# Designing a minibinder against a Roseibium EVE domain protein

The target is an EVE domain-containing protein from Roseibium sp. TrichSKD4. The site spans a helical stretch, a short strand and neighboring loops, and faces the β-strands of a 67-residue minibinder. All structures and binding outcomes here are predictions from computer models of the complex, not measurements.

Target sequence: MSSVLPDGRNMWIRAFYDFNPEEAGYVGWTNESGQVRALRELNDGDLMLIYGASSAQTKKHMRSHVLGFVEIEARPIRDFEKASEASQLEKKNSGEANLWTYALPIHRAWRALDKLSIERIAPVTYNRAAGQGIGVWGQPLTPDEIATALKIKVTEFALKNPLTD

Starting binder: MIVELTLEKLKIRKPSKNVREISMRFRDEKGNKAHVVIRLNRKKKILTILIIYPDKVFEFKFKVKLQ

Computed backbone of the complex, before any changes:
């Protein structure tokens, strides 16, 4: 039932308003600098621990909780011909159409099995990001925080529209 | 100035019936990464060349005629 996260990888935490990687197949930024920074700092197979943003856009039960993980391909995407129709429609309906046009493909994705506060997992990095209002951009975890995150019980799930080939 | 790059990864992709893509990742002697993507969309008739290297981003889009 539970899966094993890959070890020996860099890991960021990142706040999302929703966690549907199976539909999207990518992680994105609203501007070029976010994508460029991620490509500079992350390698193929590195991980992002995803937690719910604390804003009103996020469902109440997800706010500040660990949602899951994604493993990224360090390859820039800016043309989303194969992004799922449902993900594109959701972004259009929310007024976010064309906002996340700078992206990296997702190789693999996992859902957290337990309800966990992100502050318990990554207290140093989460509190710094929250204090600076930069959680949605992504920040590297400390080595101790990575070790804690790797203990989280997860289940891997398949992507409907992978962009990694 | 000529910068020496080592090719680390080359991926040729067909994201859809109408799209062809070459994606390359290089490293320089200092370990900095350079990403180069060349993408042709045959339906929209657009050729894209994207280069990302530290502190420099070039993205060129051309309308093309296809025979």
């Amino acid at each position: 039932m539970s899966s094993v996260l890959p070890d020996g990888r860099n890991m960021w935490i990142r706040a999302f308003y929703d966690f549907n990687p199976e539909e999207a197949g990518y992680v994105g930024w609203t501007n070029e600098s976010g994508q460029v920074r991620a490509l500079r700092e992350l390698n193929d197979g590195d991980l992002m621990l995803i937690y719910g943003a604390s804003s009103a856009q996020t469902k109440k039960h997800m706010r500040s909780h660990v949602l899951g993980f994604v493993e990224i391909e360090a390859r820039p995407i800016r043309d989303f011909e194969k992004a799922s129709e449902a993900s594109q429609l959701e972004k259009k309906n929310s007024g976010e159409a064309n906002l996340w046009t700078y992206a990296l493909p997702i190789h693999r994705a996992w859902r957290a099995l337990d309800k966990l506060s992100i502050e318990r997992i990554a207290p140093v990095t989460y509190n710094r990001a929250a204090g600076q209002g930069i959680g949605v951009w992504g920040q590297p975890l400390t080595p101790d925080e990575i070790a804690t995150a790797l203990k989280i019980k997860v289940t891997e799930f398949a992507l409907k529209n992978p962009l990694t080939d | 100035m000529i910068v020496e790059l080592t090719l680390e990864k080359l991926k040729i992709r067909k994201p859809s019936k109408n799209v062809r893509e070459i994606s390359m990742r290089f490293r320089d002697e200092k370990g900095n990464k350079a990403h180069v993507v060349i993408r042709l969309n045959r339906k929209k008739k657009i050729l894209t060349i994207l280069i990302i290297y530290p502190d420099k981003v070039f993205e060129f889009k051309f309308k093309v005629k296809l025979q």

Each variant mutates the binder and is compared with the current lead, initially the starting design.

## Around target R75 and R78

The first variant is V57T/E59K. On the binder's fifth strand, V57 rests against target E32 and E59 forms a salt bridge with target R78. Predicted affinity falls sharply. The variant has no reliable docked arrangement; lysine may repel R78, though the threonine could also contribute.

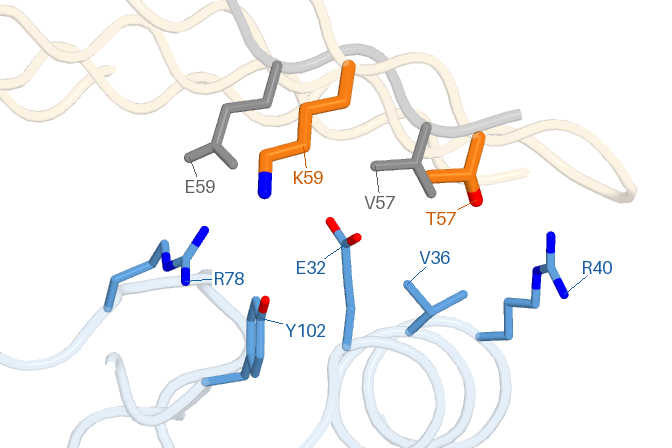
V57T/E59K near target E32 and R78, with old side chains in gray, new ones in orange and target residues in blue. Dashes in these pictures mark polar contacts in a single prediction; a bond that most other predictions lack is treated as absent in the text.

R13L changes a first-strand arginine that pairs with target D165 and hydrogen-bonds to the target L163 backbone, but also lies against target R75. It is predicted to bind far better and becomes the current lead. Leucine still packs against R75, while binder R25 gains a hydrogen bond to the target A74 backbone and binder D55 reaches target V36 and R40. Relief of repulsion between the arginines probably outweighs the lost polar contacts.

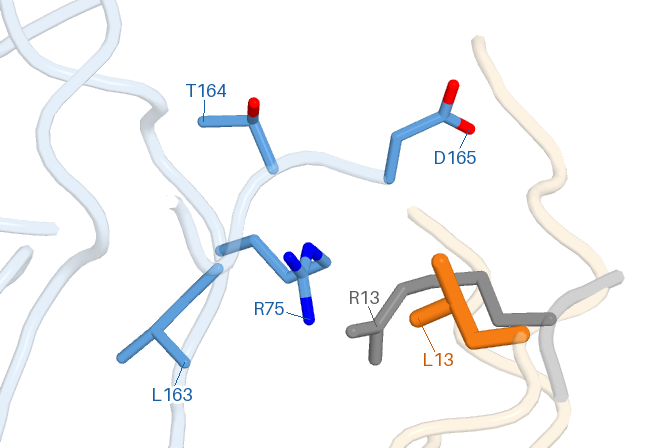
R13L beside target R75, L163 and D165.

L13I/L50R alters that leucine next to target R75 and a fourth-strand leucine touching target P76 and R78. The predicted effect is strongly negative. Isoleucine keeps the R75 contact, whereas binder R50 turns to target E32 and Q35, and the recently gained A74 and V36 contacts disappear. Trading nonpolar packing for a positive charge near R78 is a plausible cause, although the mutations are not separated.

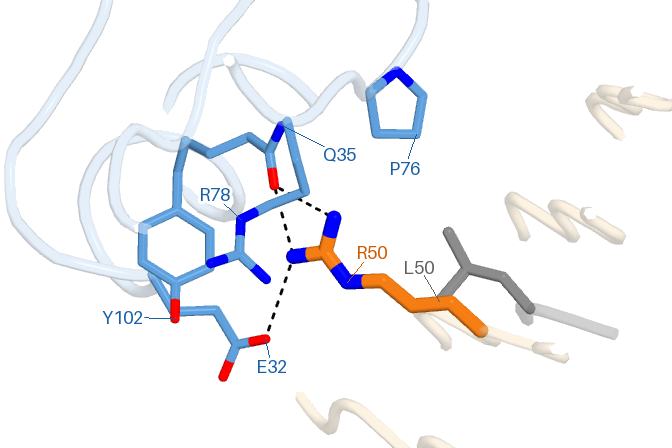
L50R with target E32, Q35, P76 and R78.

## The third strand and the charged flank

In H35F/R39A, both on the third strand, the histidine lies against target L39 and P76 and the arginine pairs with target D79. Predicted affinity rises, and this variant takes over as the current lead. Binder F35 covers the same nonpolar patch, which likely suits it better than histidine, while binder A39 makes no lasting contact. Either mutation could supply the gain.

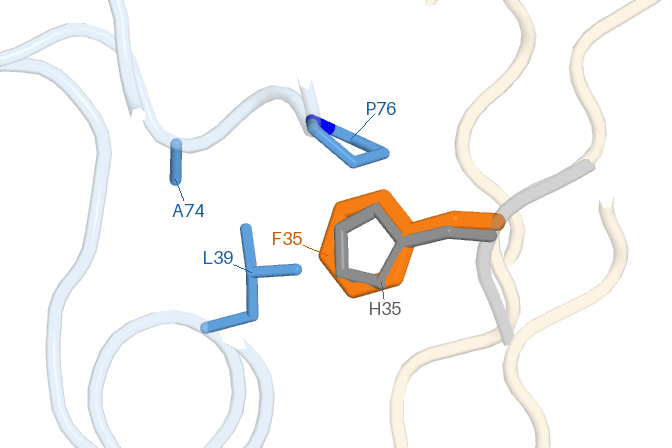
H35F among target L39, A74 and P76.

F35M/V37I replaces that phenylalanine on target L39 and P76, along with a valine that only grazes P76. The pair is predicted to bind much worse. No convincing complex emerges, so nonpolar character alone seems insufficient here and shape may matter.

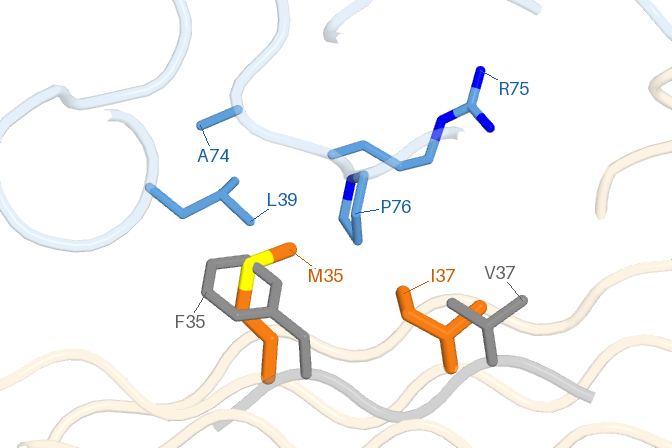
F35M/V37I facing target L39 and P76.

P15Q/E21K changes a loop proline brushing target K82 and a second-strand glutamate paired with target R75. Predicted affinity drops steeply. The binder's placement becomes uncertain, perhaps because lysine repels R75 or because the loop loses proline's rigidity.

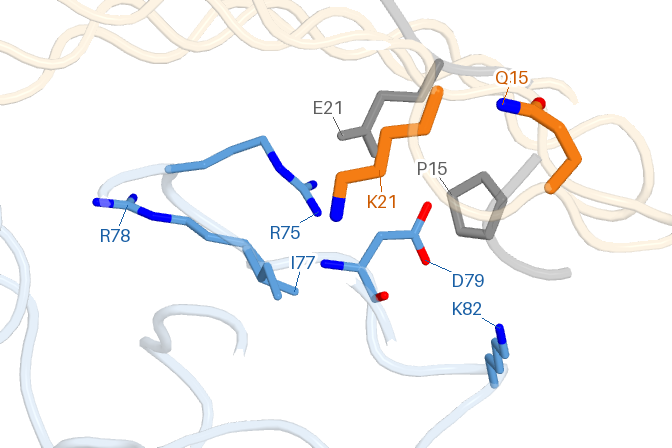
P15Q/E21K overlaid on the current lead's pose, near target R75 and K82.

K11Y/K33M removes two lysines. Binder K11 pairs with target E73, sits near R75 and bonds to the T164 backbone; binder K33 hydrogen-bonds to target N43 and the backbone of L39 and L42. The change is predicted to diminish binding greatly. Tyrosine contacts E73 and R75 without a salt bridge, and methionine merely rests on target A74. Links from binder K9 to target D44 and binder R27 to target N43 also vanish, suggesting that this polar network depends on one or both lysines.

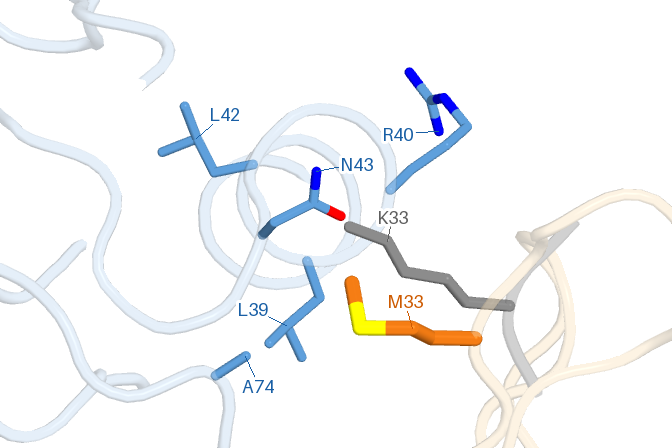
K33M with target L39, L42, N43 and A74.

P15R/V37L revisits the binder residues in light contact with target K82 and P76, respectively. The predicted effect is negative and large. The model cannot settle on a pose, and such faint original contacts explain little; loop shape or crowding may be involved.

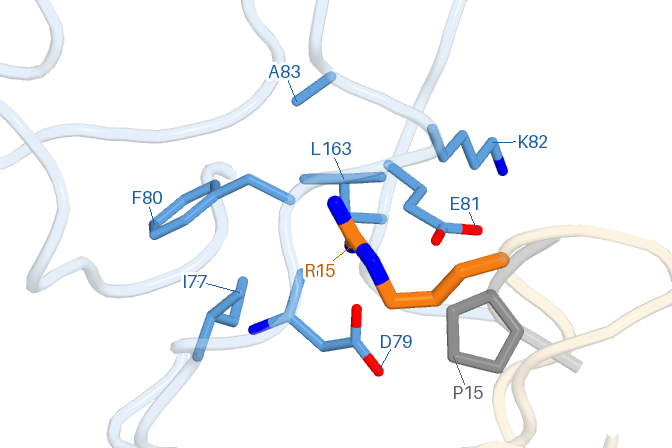
P15R overlaid on the current lead's pose, near target E81 and K82.

K11R alone swaps the first-strand lysine that meets target E73, R75 and T164. Predicted affinity holds steady, so the current lead stays. Arginine reproduces those interactions, suggesting that either positive side chain serves. Added contacts from binder K14 to target D165 and binder D55 to target V36 bring no evident benefit.

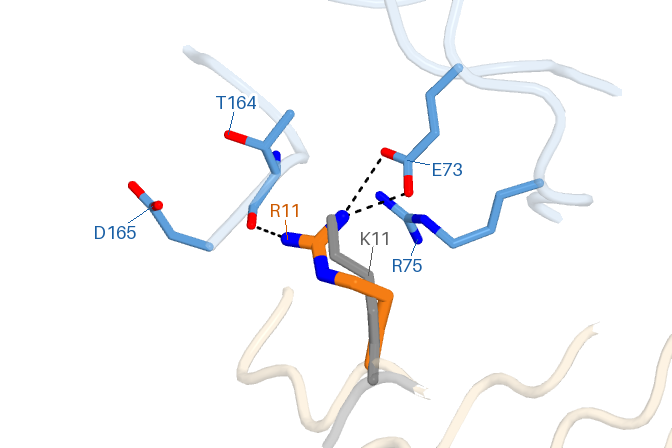
K11R beside target E73, R75 and T164.

## The binder's loops and fourth strand

K44E/P54G changes two loop residues: a lysine paired with target E81 and a proline with no persistent target contact. The variant is predicted to boost binding and becomes the current lead. Binder E44 hydrogen-bonds to the side chain and backbone of target S84, and binder G54 skims target V36. Binder S16 and V19 gain contacts with target E81 and F80, while some others, including the salt bridge from binder E21 to target R75, are lost. A better seating along the F80–S84 loop may explain the gain, which cannot be assigned to either mutation.

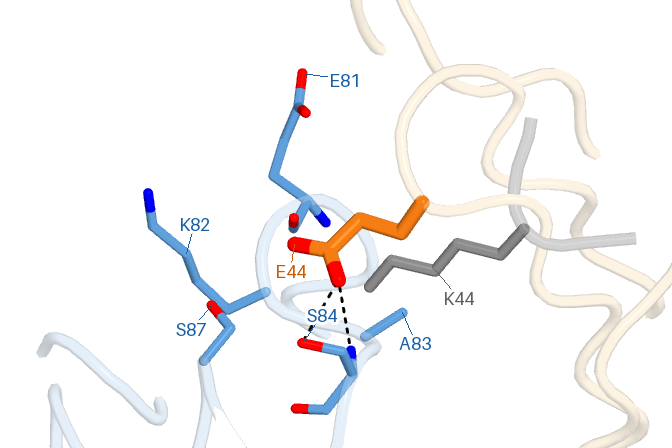
K44E near target E81, A83 and S84.

R27Q/D55M alters a second-strand arginine bonded to target N43 and a loop aspartate at the edge of target V36 and R40. It is predicted to bind worse. Methionine packs against R40, but glutamine finds no regular partner, so the missing N43 hydrogen bond may be the cost.

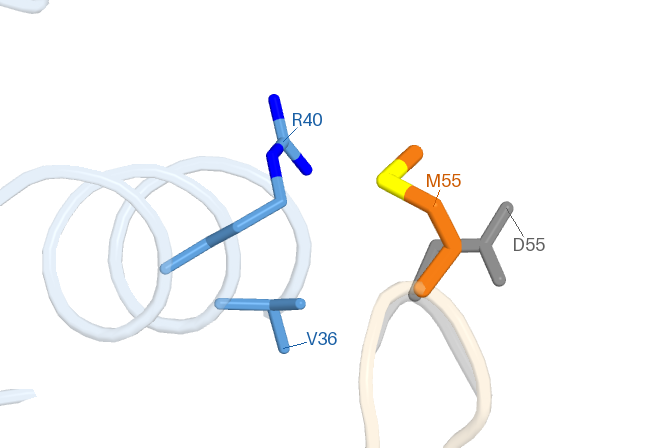
D55M beside target V36 and R40.

L50V shortens the fourth-strand leucine lying against target R78. The predicted effect is neutral, and the mutation is not kept. Valine touches target F80 instead, and the salt bridge from binder E59 to R78 lapses. The new packing may compensate, or that bridge may contribute little.

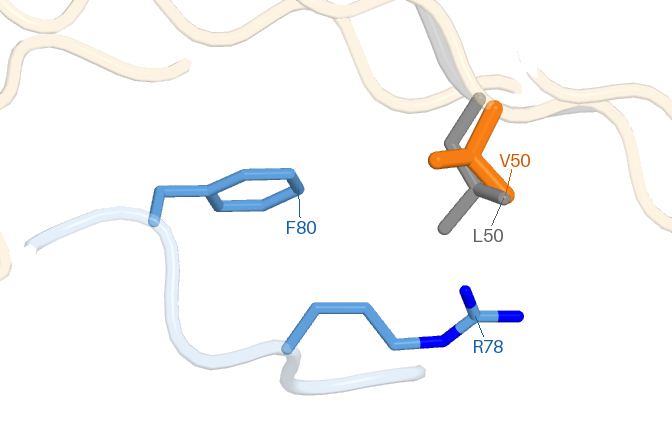
L50V with target R78 and F80.

K17Q/I46V combines a loop lysine that has no stable target contact with a fourth-strand isoleucine on target A83 and S84. Predicted affinity is essentially unchanged, leaving the current lead in place. Glutamine also stays clear of the target, while valine retains only A83.

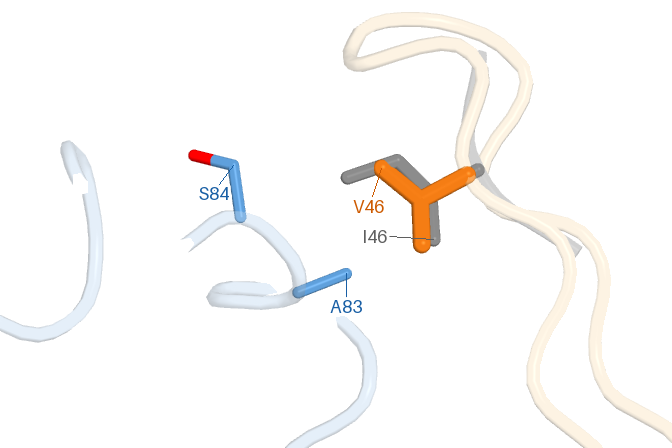
I46V from K17Q/I46V, beside target A83 and S84.

I46V by itself trims the same isoleucine over target A83 and S84. It is predicted to bind about equally well and is not carried forward. Valine again touches just A83, so the S84 packing appears dispensable and K17Q seems to matter little.

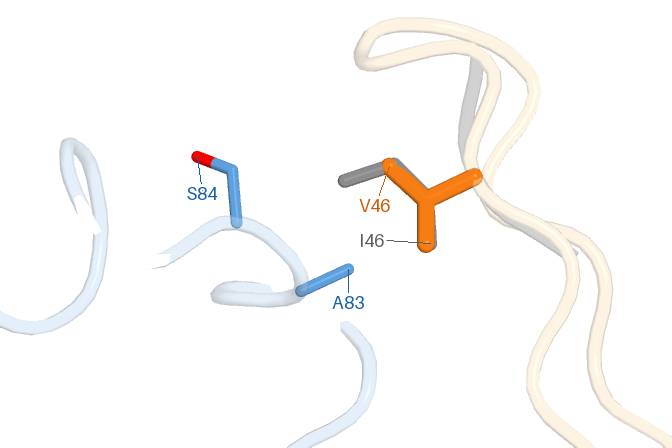
I46V alone, next to target A83 and S84.

## Near target N43 and F80

R27K/I52W changes the arginine bonded to target N43 and a fourth-strand isoleucine on target V36 and P76. Predicted affinity falls. Tryptophan extends its packing to target Q35 and L39, but lysine loses N43, as glutamine did. Binder K9 also loses target E73, and binder K33 stops packing on target R40. Arginine's reach may be needed, or tryptophan's bulk may displace its neighbors.

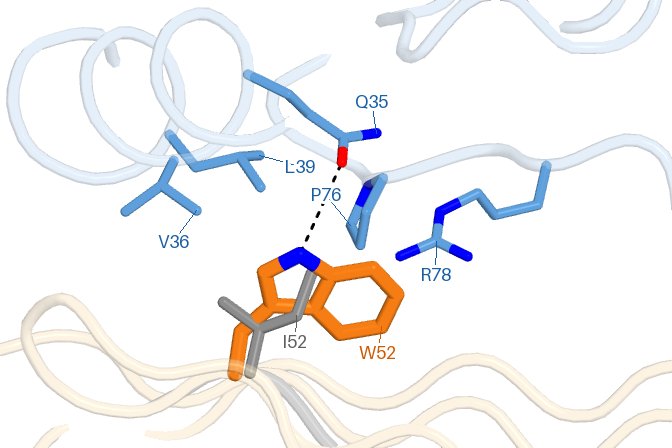
I52W among target Q35, V36, L39 and P76.

K33W/A39L enlarges two third-strand residues. The lysine bonds to target N43 and the backbone of L39, R40 and L42, and the alanine now lies against target F80. The pair is predicted to diminish binding severely. No dependable pose remains. Tryptophan cannot reproduce lysine's cluster of hydrogen bonds, and leucine may crowd F80.

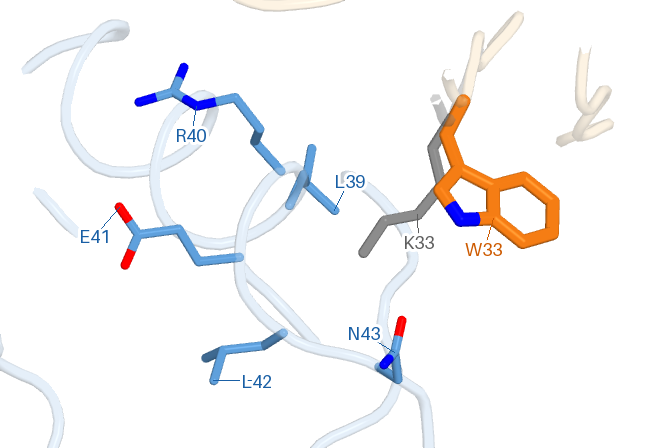
K33W overlaid on the current lead's pose, near target L39, R40, L42 and N43.

A39N/N41F replaces the alanine on target F80 and a third-strand asparagine that bonds to the target F80 and E81 backbone and touches A83. It is predicted to bind far worse. Binder F41 packs against F80 without those hydrogen bonds, and binder N39 has no stable contact. Binder N18 and V19 lose their hold on the same loop, which probably outweighs the contacts regained at target R75 and P76.

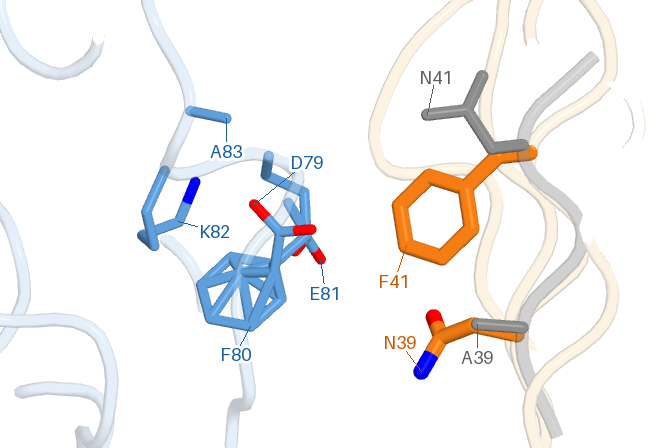
A39N/N41F near target F80, E81 and A83.

## The interface as a whole

The best design carries R13L/H35F/R39A/K44E/P54G. It is predicted to bind far better than the start, with a confidently modeled interface.

Final binder: MIVELTLEKLKILKPSKNVREISMRFRDEKGNKAFVVIALNRKEKILTILIIYGDKVFEFKFKVKLQ

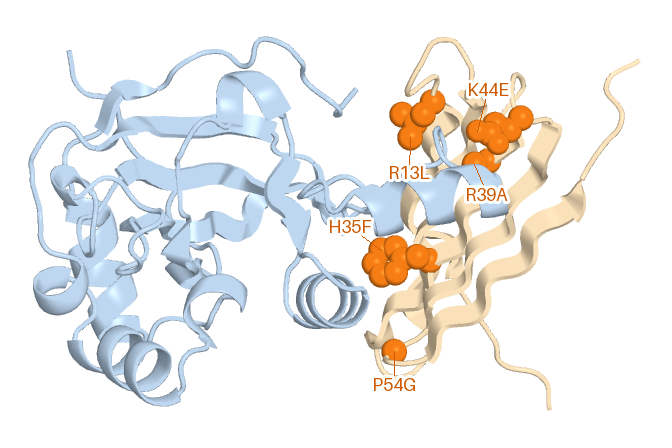
The final complex, with the target in pale blue, the binder in pale orange and side chains that differ from the start as orange spheres.

The predictions most clearly favor an uncharged, nonpolar side chain, leucine, at binder position 13 against target R75. Other preferences rest largely on paired mutations and are less certain. They favor binder F35 and I52 over the target's L39/P76/V36 patch, and compact V37 and A39 against target F80. Binder position 46 accepts isoleucine or valine, and position 50 leucine or valine.

Around this core, the models favor specific polar partners: binder K33 for the target backbone near L42, binder R27 for target N43, lysine or arginine at binder position 11 for target E73, and binder N41 for the target F80–E81 backbone. Binder E44 at target S84 is favored together with G54. The predictions argue against adding positive charge near target R75 or R78, enlarging binder positions 37 and 39, replacing binder P15, and trading backbone hydrogen bonds for nonpolar bulk.